# Nanobody edits at the ecotin interface

Ecotin target: MKKLLLLALLGVALTACANSPKMKPVTQNANDTAPFPNAEVGFTRYAIHLPTIANENNAKVEVIIGKEMNVDCNLQNLGGVVKQEELKGWGYSYYVVEKTFGNISTLMACPEGKNKNQFVTINHKLGLFNYNSSLPLVFYVPNDLQVKYRVWQPKSKIMQAIAE

Starting nanobody (VHH): QVQLVESGGGLVQAGGSLRLSCAASGFTSDIGRIAWFRRAPGKEREFVAAITWLGGATYYTDSVKGRFTISRDHAKNTVSLQMNSLRPEDTAVYYCARNPTPIASNEPEWFDYWGQGTRVTVSA

This is the structural model for those sequences.
Amino acid sequence: MKKLLLLALLGVALTACANSPKMKPVTQNANDTAPFPNAEVGFTRYAIHLPTIANENNAKVEVIIGKEMNVDCNLQNLGGVVKQEELKGWGYSYYVVEKTFGNISTLMACPEGKNKNQFVTINHKLGLFNYNSSLPLVFYVPNDLQVKYRVWQPKSKIMQAIAE
Amino acid sequence: QVQLVESGGGLVQAGGSLRLSCAASGFTSDIGRIAWFRRAPGKEREFVAAITWLGGATYYTDSVKGRFTISRDHAKNTVSLQMNSLRPEDTAVYYCARNPTPIASNEPEWFDYWGQGTRVTVSA
């Protein structure tokens, strides 16, 4: 009787270890970190919460802001800017997205006339963000836009340039 | 150059009315809200009313609801505060302030631009 219970406990322990994934985003609220205010009417507050990983100093976050649109074969961007602001008294950053004008596209003739759905983005000038699991990336965004992100990590090799 | 200029303050008897105006210039974005704050002598600055510039949503502190009306005029770039049924406790310097960000807060720390104020005195 006692030996069968020990085997069951070992099986449960192995199952528990297998169910601890690190790859999913951690769900939390930005106000767990600091008193980020609510978004104004017409805007949505987005927060990117990043899980703890090894060597976060080597990782970057690409932030992608835009919307789904039905567009032709031309290259498309949304007119807009992303401004960095500071949460006064706390030193944390938040970001404000402003639309400046409509779509910006190339002017190619589209041979087939086919449109497709595409996630059309703002070409913002903030570059890649630092990876920090302790600080959410907080964006205030017009209601018709969405915030997506992608994590960038380097390959392992640092290479030497050729002297010429 | 961003500027906020208040006008319309003065002396009025209790039960009377005043209309304050805030002329806003130099802003390049329609995002945010304009608010009226007031400061009575020896007291902290308090929120009175706010309006969102694009959506026209309005907010009032409890003590002025039903008596004060905030409005905006896009063509003139002005925000007005119609103050009716004035009481002696409404006596204060009234300030126009702008938060140019999409933040849903009426706390003074969120307002980056302030006018110099206009005095309202309500006599008994």

Numbering is sequential along each chain and does not follow an antibody scheme. The site on ecotin joins a loop, P37 to G42, to a face of strands. That face offers hydrophobic surface at F43, L87, Y94, V96 and Y140, and charges at K83, E85 and E98, with K88 in an adjoining loop.

The starting nanobody uses CDR3 to cover the hydrophobic surface, hydrogen bond to the backbone of ecotin N38 and E40, and form a salt bridge with K88. CDR1 reaches ecotin F43 and E98, and both CDR1 and CDR2 meet E40.

All structures and binding outcomes here come from computation, not experiment. Each trial is compared with the template, the best design so far, which is initially the starting nanobody. Edits are always to the nanobody.

## Trial 1: T101S

T101 in CDR3 grazes ecotin E85, Y94 and V96, and serine removes its methyl group. Predicted binding is reduced, and the edit is dropped. The variant has no reliable pose, but the loss suggests that even this lightly engaged methyl helps fill the interface or shape the loop.

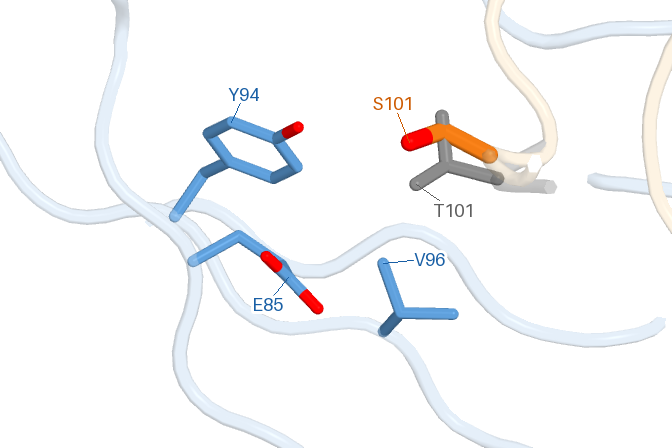
T101S beside ecotin E85, Y94 and V96, with the old side chain gray, the new one orange and target residues blue. Dashes in these pictures mark polar contacts in a single prediction; the discussion ignores those that don't recur across predictions.

## Trial 2: T52F/P102F/A104W

Aromatics replace T52 in CDR2, which rests against ecotin E40, and P102 and A104 in CDR3. These two make backbone hydrogen bonds to ecotin E40 and N38 respectively, and the proline also nestles against F43, V96 and Y140. The result is a large predicted loss, so the template stays. The nanobody can no longer be placed with confidence. The rings may crowd the closely paired backbones, though no single edit can be blamed.

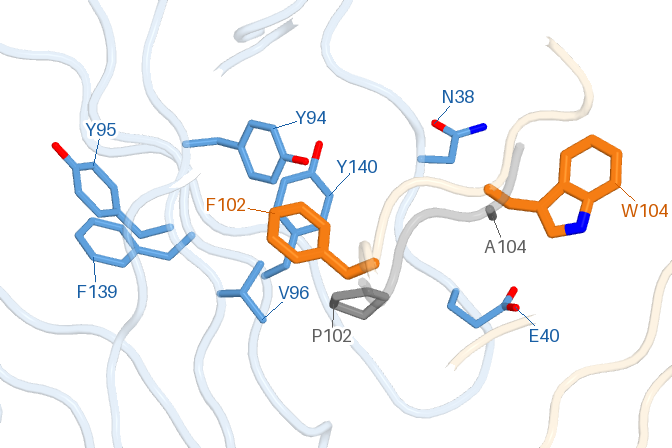
P102F and A104W laid onto the template's pose, with ecotin N38, E40, Y94, V96 and Y140.

## Trial 3: I31Y/T52Y/P102F

I31 in CDR1, which lies against ecotin F43 and E98, becomes tyrosine, as does T52 beside ecotin E40. Phenylalanine again replaces P102 on the hydrophobic patch. Together they are expected to hurt badly and are discarded. No dependable pose emerges. P102F, shared with the previous trial, is a suspect, but neither trial isolates it.

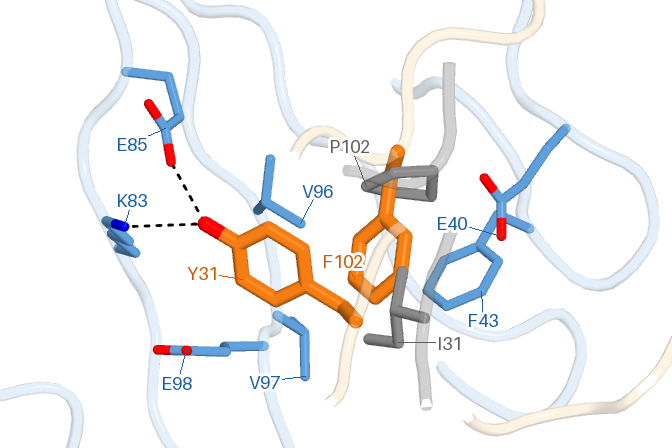
P102F and I31Y among ecotin residues including E40, F43, V96 and E98.

## Trial 4: I103R

I103 in CDR3 sits among ecotin P37, Y94 and Y140. Arginine here is predicted to weaken binding greatly and is not kept. Its contacts are uncertain, but a long, charged side chain is probably a poor match for a surface made of proline and aromatic rings.

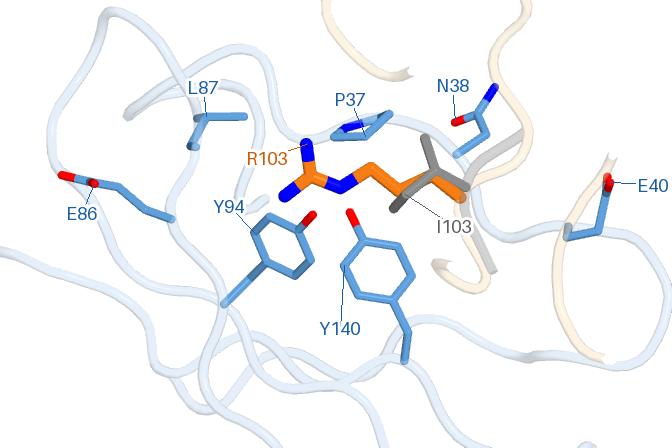
I103R laid onto the template's pose, near ecotin P37, L87, Y94 and Y140.

## Trial 5: P102V

This time P102 changes alone, putting valine where the ring meets ecotin F43, V96 and Y140 and the backbone pairs with E40. Predicted binding is sharply reduced, and proline stays. The model finds no convincing placement. Since valine is hydrophobic and similar in size, the likely missing feature is proline's ring shape or its restraint of the backbone.

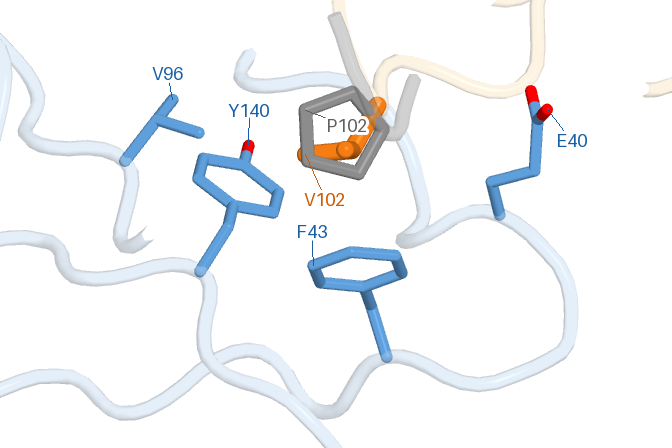
P102V with ecotin E40, F43, V96 and Y140.

## Trial 6: R33H

R33 in CDR1 forms a salt bridge with ecotin E40. Histidine brings a large predicted loss and is rejected. There is no trustworthy pose to inspect, but histidine is shorter and mostly uncharged at neutral pH, so it probably cannot maintain the bridge.

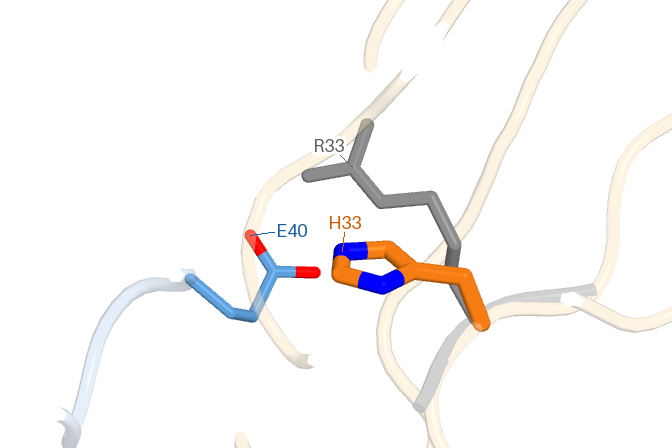
R33H laid onto the template's pose beside ecotin E40.

## Trial 7: D30S/G55D

Neither D30 in CDR1 nor G55 in CDR2 has a consistent contact with ecotin. With both replaced, predicted binding is improved, and this variant becomes the template. S30 brushes ecotin E98, while D55 lies against ecotin V41. Removing a negative charge near E98 may ease repulsion, and the new CDR2 side chain adds contact surface. Either could account for the gain.

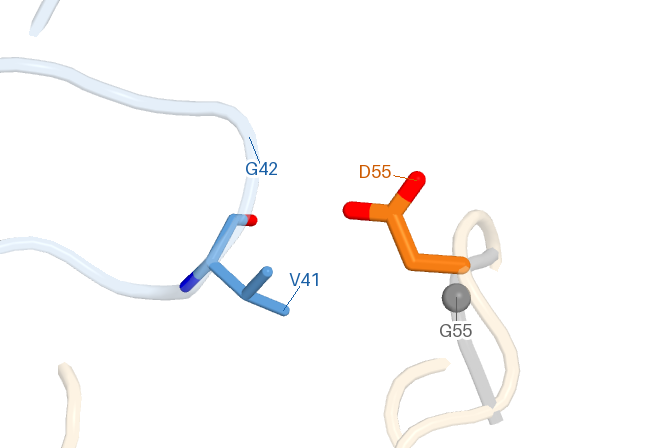
G55D beside ecotin V41 and G42.

## Trial 8: R33K/I34M/E107D

Lysine retains the charge of R33, which leans on ecotin E40 and forms a salt bridge with it. I34 in CDR1 and E107 in CDR3 make no lasting target contact. The combination is expected to help, and all three edits are carried forward.

K33 preserves the bridge, while M34 and D107 stay off the target. In CDR2, Y59 now touches and hydrogen bonds to ecotin E40, and A57 meets V41, although nanobody I103 loses its contact with ecotin Y94. The slimmer lysine may let CDR2 settle closer, but indirect effects of the other edits remain possible.

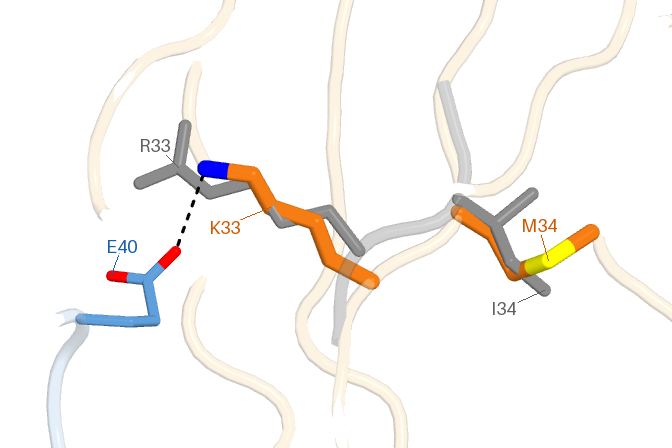
R33K and I34M with ecotin E40.

## Trial 9: K33R/D55G/D107E

Three positions revert: K33, paired with ecotin E40; D55, now only skimming ecotin V41 and G42; and D107, which has no regular partner. This is predicted to weaken binding, so the template stands. Arginine still makes the salt bridge, but G55 is out of contact and the interactions of nanobody A57 and Y59 disappear. The arrangement around E40 seems to matter beyond the charge pair itself.

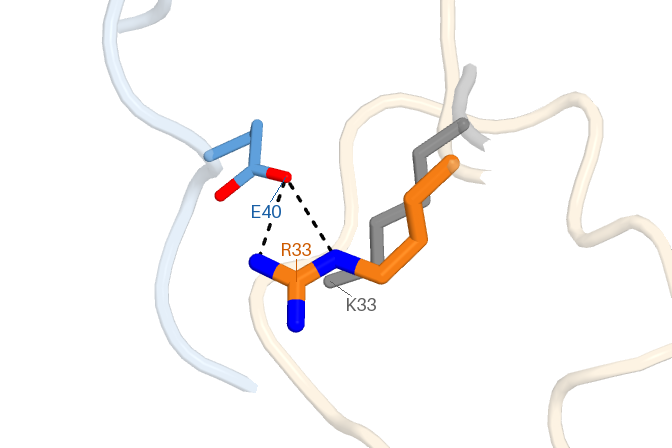
K33R beside ecotin E40.

## Trial 10: I31T/P102L

Threonine replaces I31 against ecotin F43 and E98, and leucine replaces P102 against ecotin F43, V96 and Y140. A large predicted loss follows, and neither edit is kept. The binding mode is unresolved. This fits a need for proline at 102, though a smaller, more polar residue at 31 may add to the cost.

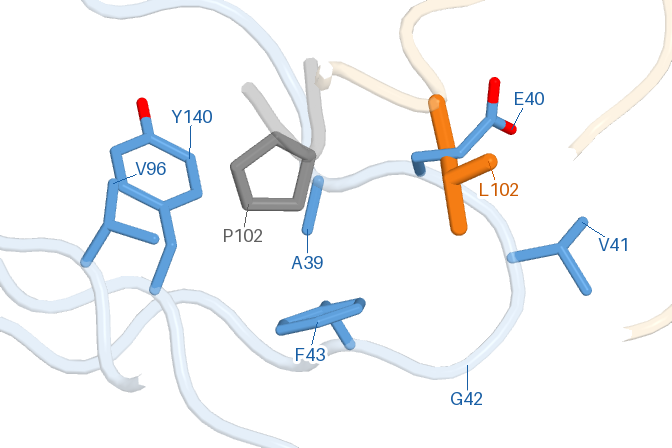
P102L laid onto the template's pose, near ecotin E40, F43, V96 and Y140.

## Trial 11: W110Y

W110 in CDR3 spans ecotin P37, L87 and Y94. With tyrosine, predicted binding is essentially unchanged, and the template keeps tryptophan. The smaller ring holds on to P37 only, while nanobody T101 settles against ecotin E85. That contact may compensate, or the extra reach of tryptophan may contribute little.

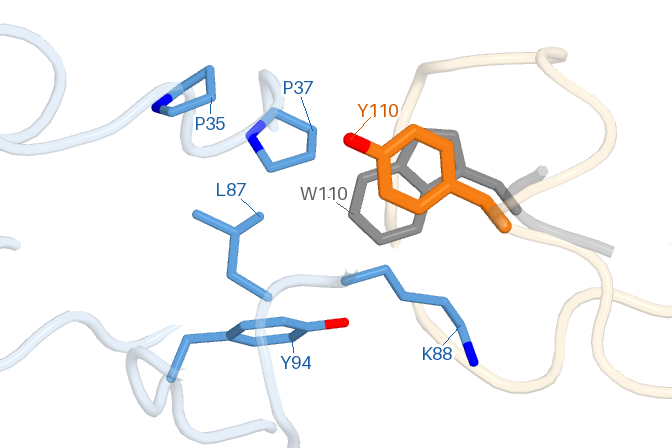
W110Y with ecotin P35, P37, L87, K88 and Y94.

## Trial 12: K33R/D55G/W110Y

The same tryptophan edit is combined with reversions of K33, the partner of ecotin E40, and D55, lightly touching ecotin V41 and G42. The set is expected to hurt and is dropped. Y110 again retains only ecotin P37, and R33 keeps the bridge. Nanobody T101 and A104 gain contacts with ecotin E85 and E40 respectively, but nanobody A57 and Y59 disengage, as in trial 9. That pattern points toward the shared K33R/D55G pair.

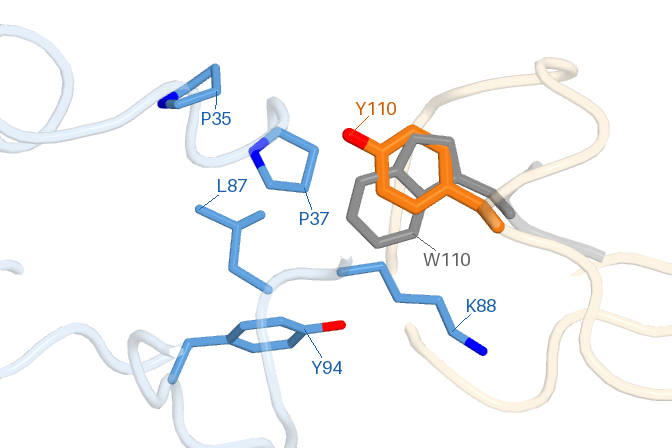
W110Y in the combined variant, near ecotin P37, L87 and Y94.

## Trial 13: D55G

D55 now reverts alone, giving up the side chain that skims ecotin V41 and G42. Predicted binding is about the same, and D55 remains in the template. G55 makes no stable contact and nanobody A57 leaves V41, yet nanobody Y59 stays on ecotin E40.

By inference, K33R and the accompanying loss of Y59 contacts best explain trials 9 and 12, although K33R is not tested alone. The result also hints that D30S matters in trial 7.

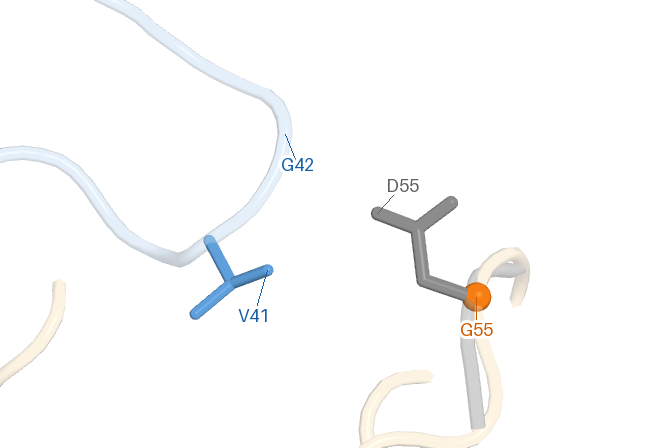
D55G beside ecotin V41 and G42.

## Trial 14: T101V

T101 makes only glancing contact with ecotin E85 and Y94 in the template. Valine keeps its branched shape but exchanges the hydroxyl for a methyl. This yields a predicted gain and a new template. V101 fits against ecotin E85 and V96. Together with the loss for serine, this suggests that the position rewards nonpolar bulk, which can meet V96 and the carbon portion of the glutamate.

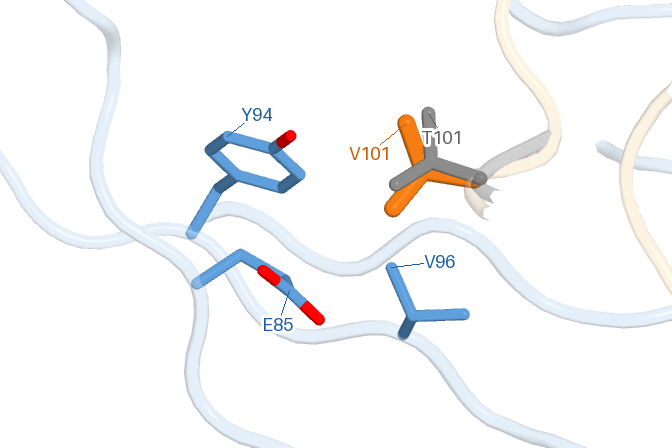
T101V with ecotin E85, Y94 and V96.

## Trial 15: N99L

N99, near the base of CDR3, has no persistent contact with ecotin. Leucine is predicted to strengthen binding and joins the template. It stays off the target too, so contacts do not explain the result. Better internal support for CDR3 is one possibility.

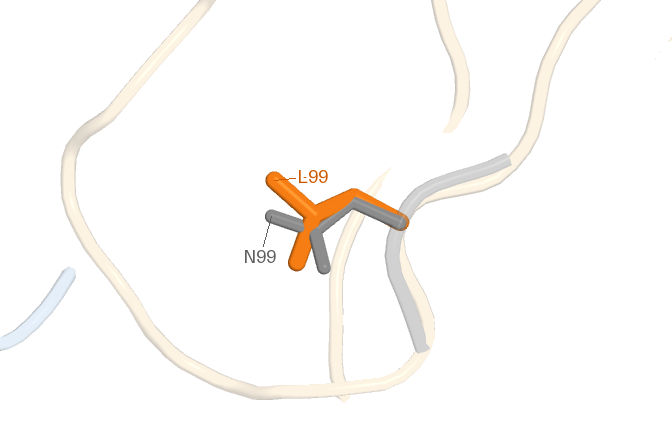
N99L, with no ecotin residue close enough to be drawn.

## Trial 16: T28I/I31Y

In CDR1, T28 just reaches ecotin K83, and I31 rests on F43 and E98 of the target. The edits reduce predicted binding and are set aside. I28 is out of contact. Y31 keeps the old partners, adds ecotin P142 and hydrogen bonds to the backbone of ecotin K99. However, nanobody S29 and S30 lose their hydrogen bonds to E98, and D55 no longer rests against ecotin V41. The larger ring may win its contacts by displacing more useful ones, though T28I could also contribute.

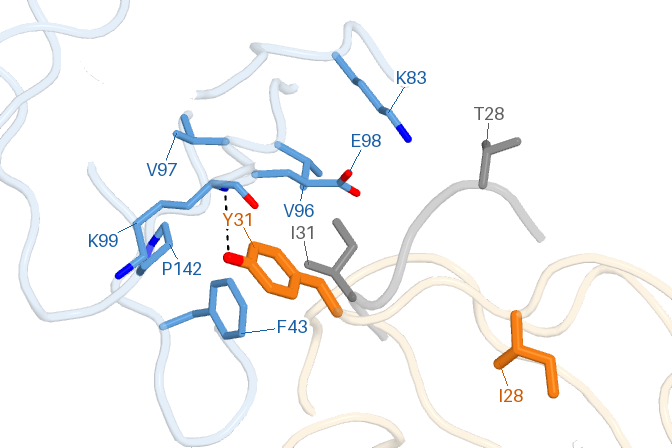
I31Y and T28I near ecotin F43, K83, E98, K99 and P142.

## Trial 17: S30D/D55G/V101P

In the current template, the S30 backbone hydrogen bonds to ecotin E98. D55 touches ecotin V41 and hydrogen bonds to the G42 backbone, and V101 meets ecotin E85 and V96. Replacing all three is expected to hurt severely, and the template is retained. No credible pose results. Aspartate may restore repulsion near E98, glycine removes a contacting side chain, and a proline between nanobody P100 and P102 may distort CDR3. These effects cannot be separated.

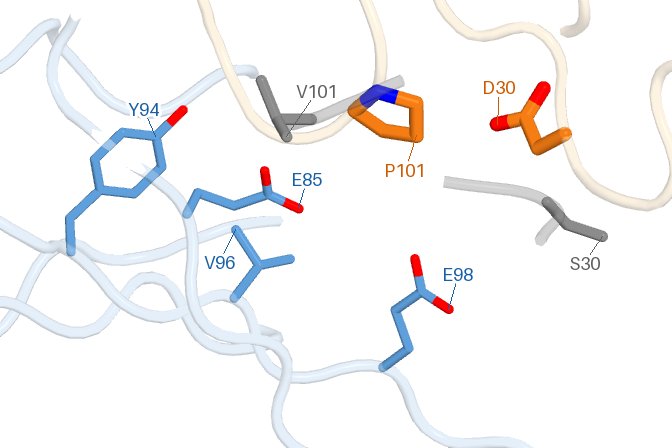
V101P and S30D with ecotin E85, Y94, V96 and E98.

## Trial 18: T52R

T52 in CDR2 lies against ecotin E40, and arginine brings another positive charge to that acid. The outcome is a predicted loss, so threonine stays. R52 does form a salt bridge with E40 and contacts both it and V41. Meanwhile nanobody Y59 loses its hold on E40, and D55 its packing against V41. With nanobody K33 already pairing the charge, the added bridge probably repays less than the long side chain displaces.

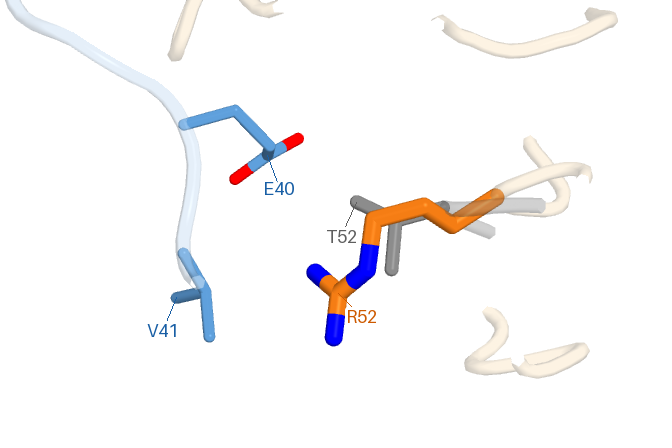
T52R beside ecotin E40 and V41.

## Final design: D30S/R33K/I34M/G55D/N99L/T101V/E107D

The best design overall is the template from trial 15. Its predicted binding is greatly improved over the start, and its interface is modelled with confidence.

Final sequence: QVQLVESGGGLVQAGGSLRLSCAASGFTSSIGKMAWFRRAPGKEREFVAAITWLDGATYYTDSVKGRFTISRDHAKNTVSLQMNSLRPEDTAVYYCARLPVPIASNDPEWFDYWGQGTRVTVSA

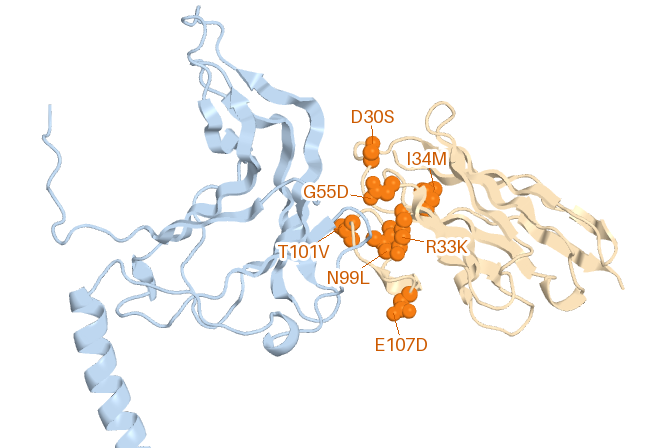
The final complex, with ecotin pale blue, the nanobody pale orange and side chains that differ from the start as orange spheres.

## What ecotin wants from a binder

The predictions favor a compact, nonpolar stretch of CDR3: valine at 101 against ecotin E85 and V96, proline at 102 against F43 and V96, and isoleucine at 103 against P37 and Y140. The backbones of nanobody P102 and A104 pair with the target loop. Position 110 accepts tryptophan or tyrosine, and leucine is favored over asparagine at 99 without touching the target. Nanobody D112 keeps its salt bridge to ecotin K88, though its importance is untested.

Around ecotin E40, the favored arrangement is lysine at 33, a small threonine at 52 and room for Y59 to hydrogen bond. Aspartate at 55 adds contacts but appears dispensable where tested alone. Near ecotin E98, the best design has serines at 29 and 30 and isoleucine at 31.

The predictions argue against replacing P102, putting arginine at 103 or 52, shrinking 101 to serine, or using histidine at 33. Combinations that add aromatics at 31, 52 or 104 also fare poorly. On this surface, a larger side chain can make new contacts and still lower predicted binding when neighboring hydrogen bonds are lost.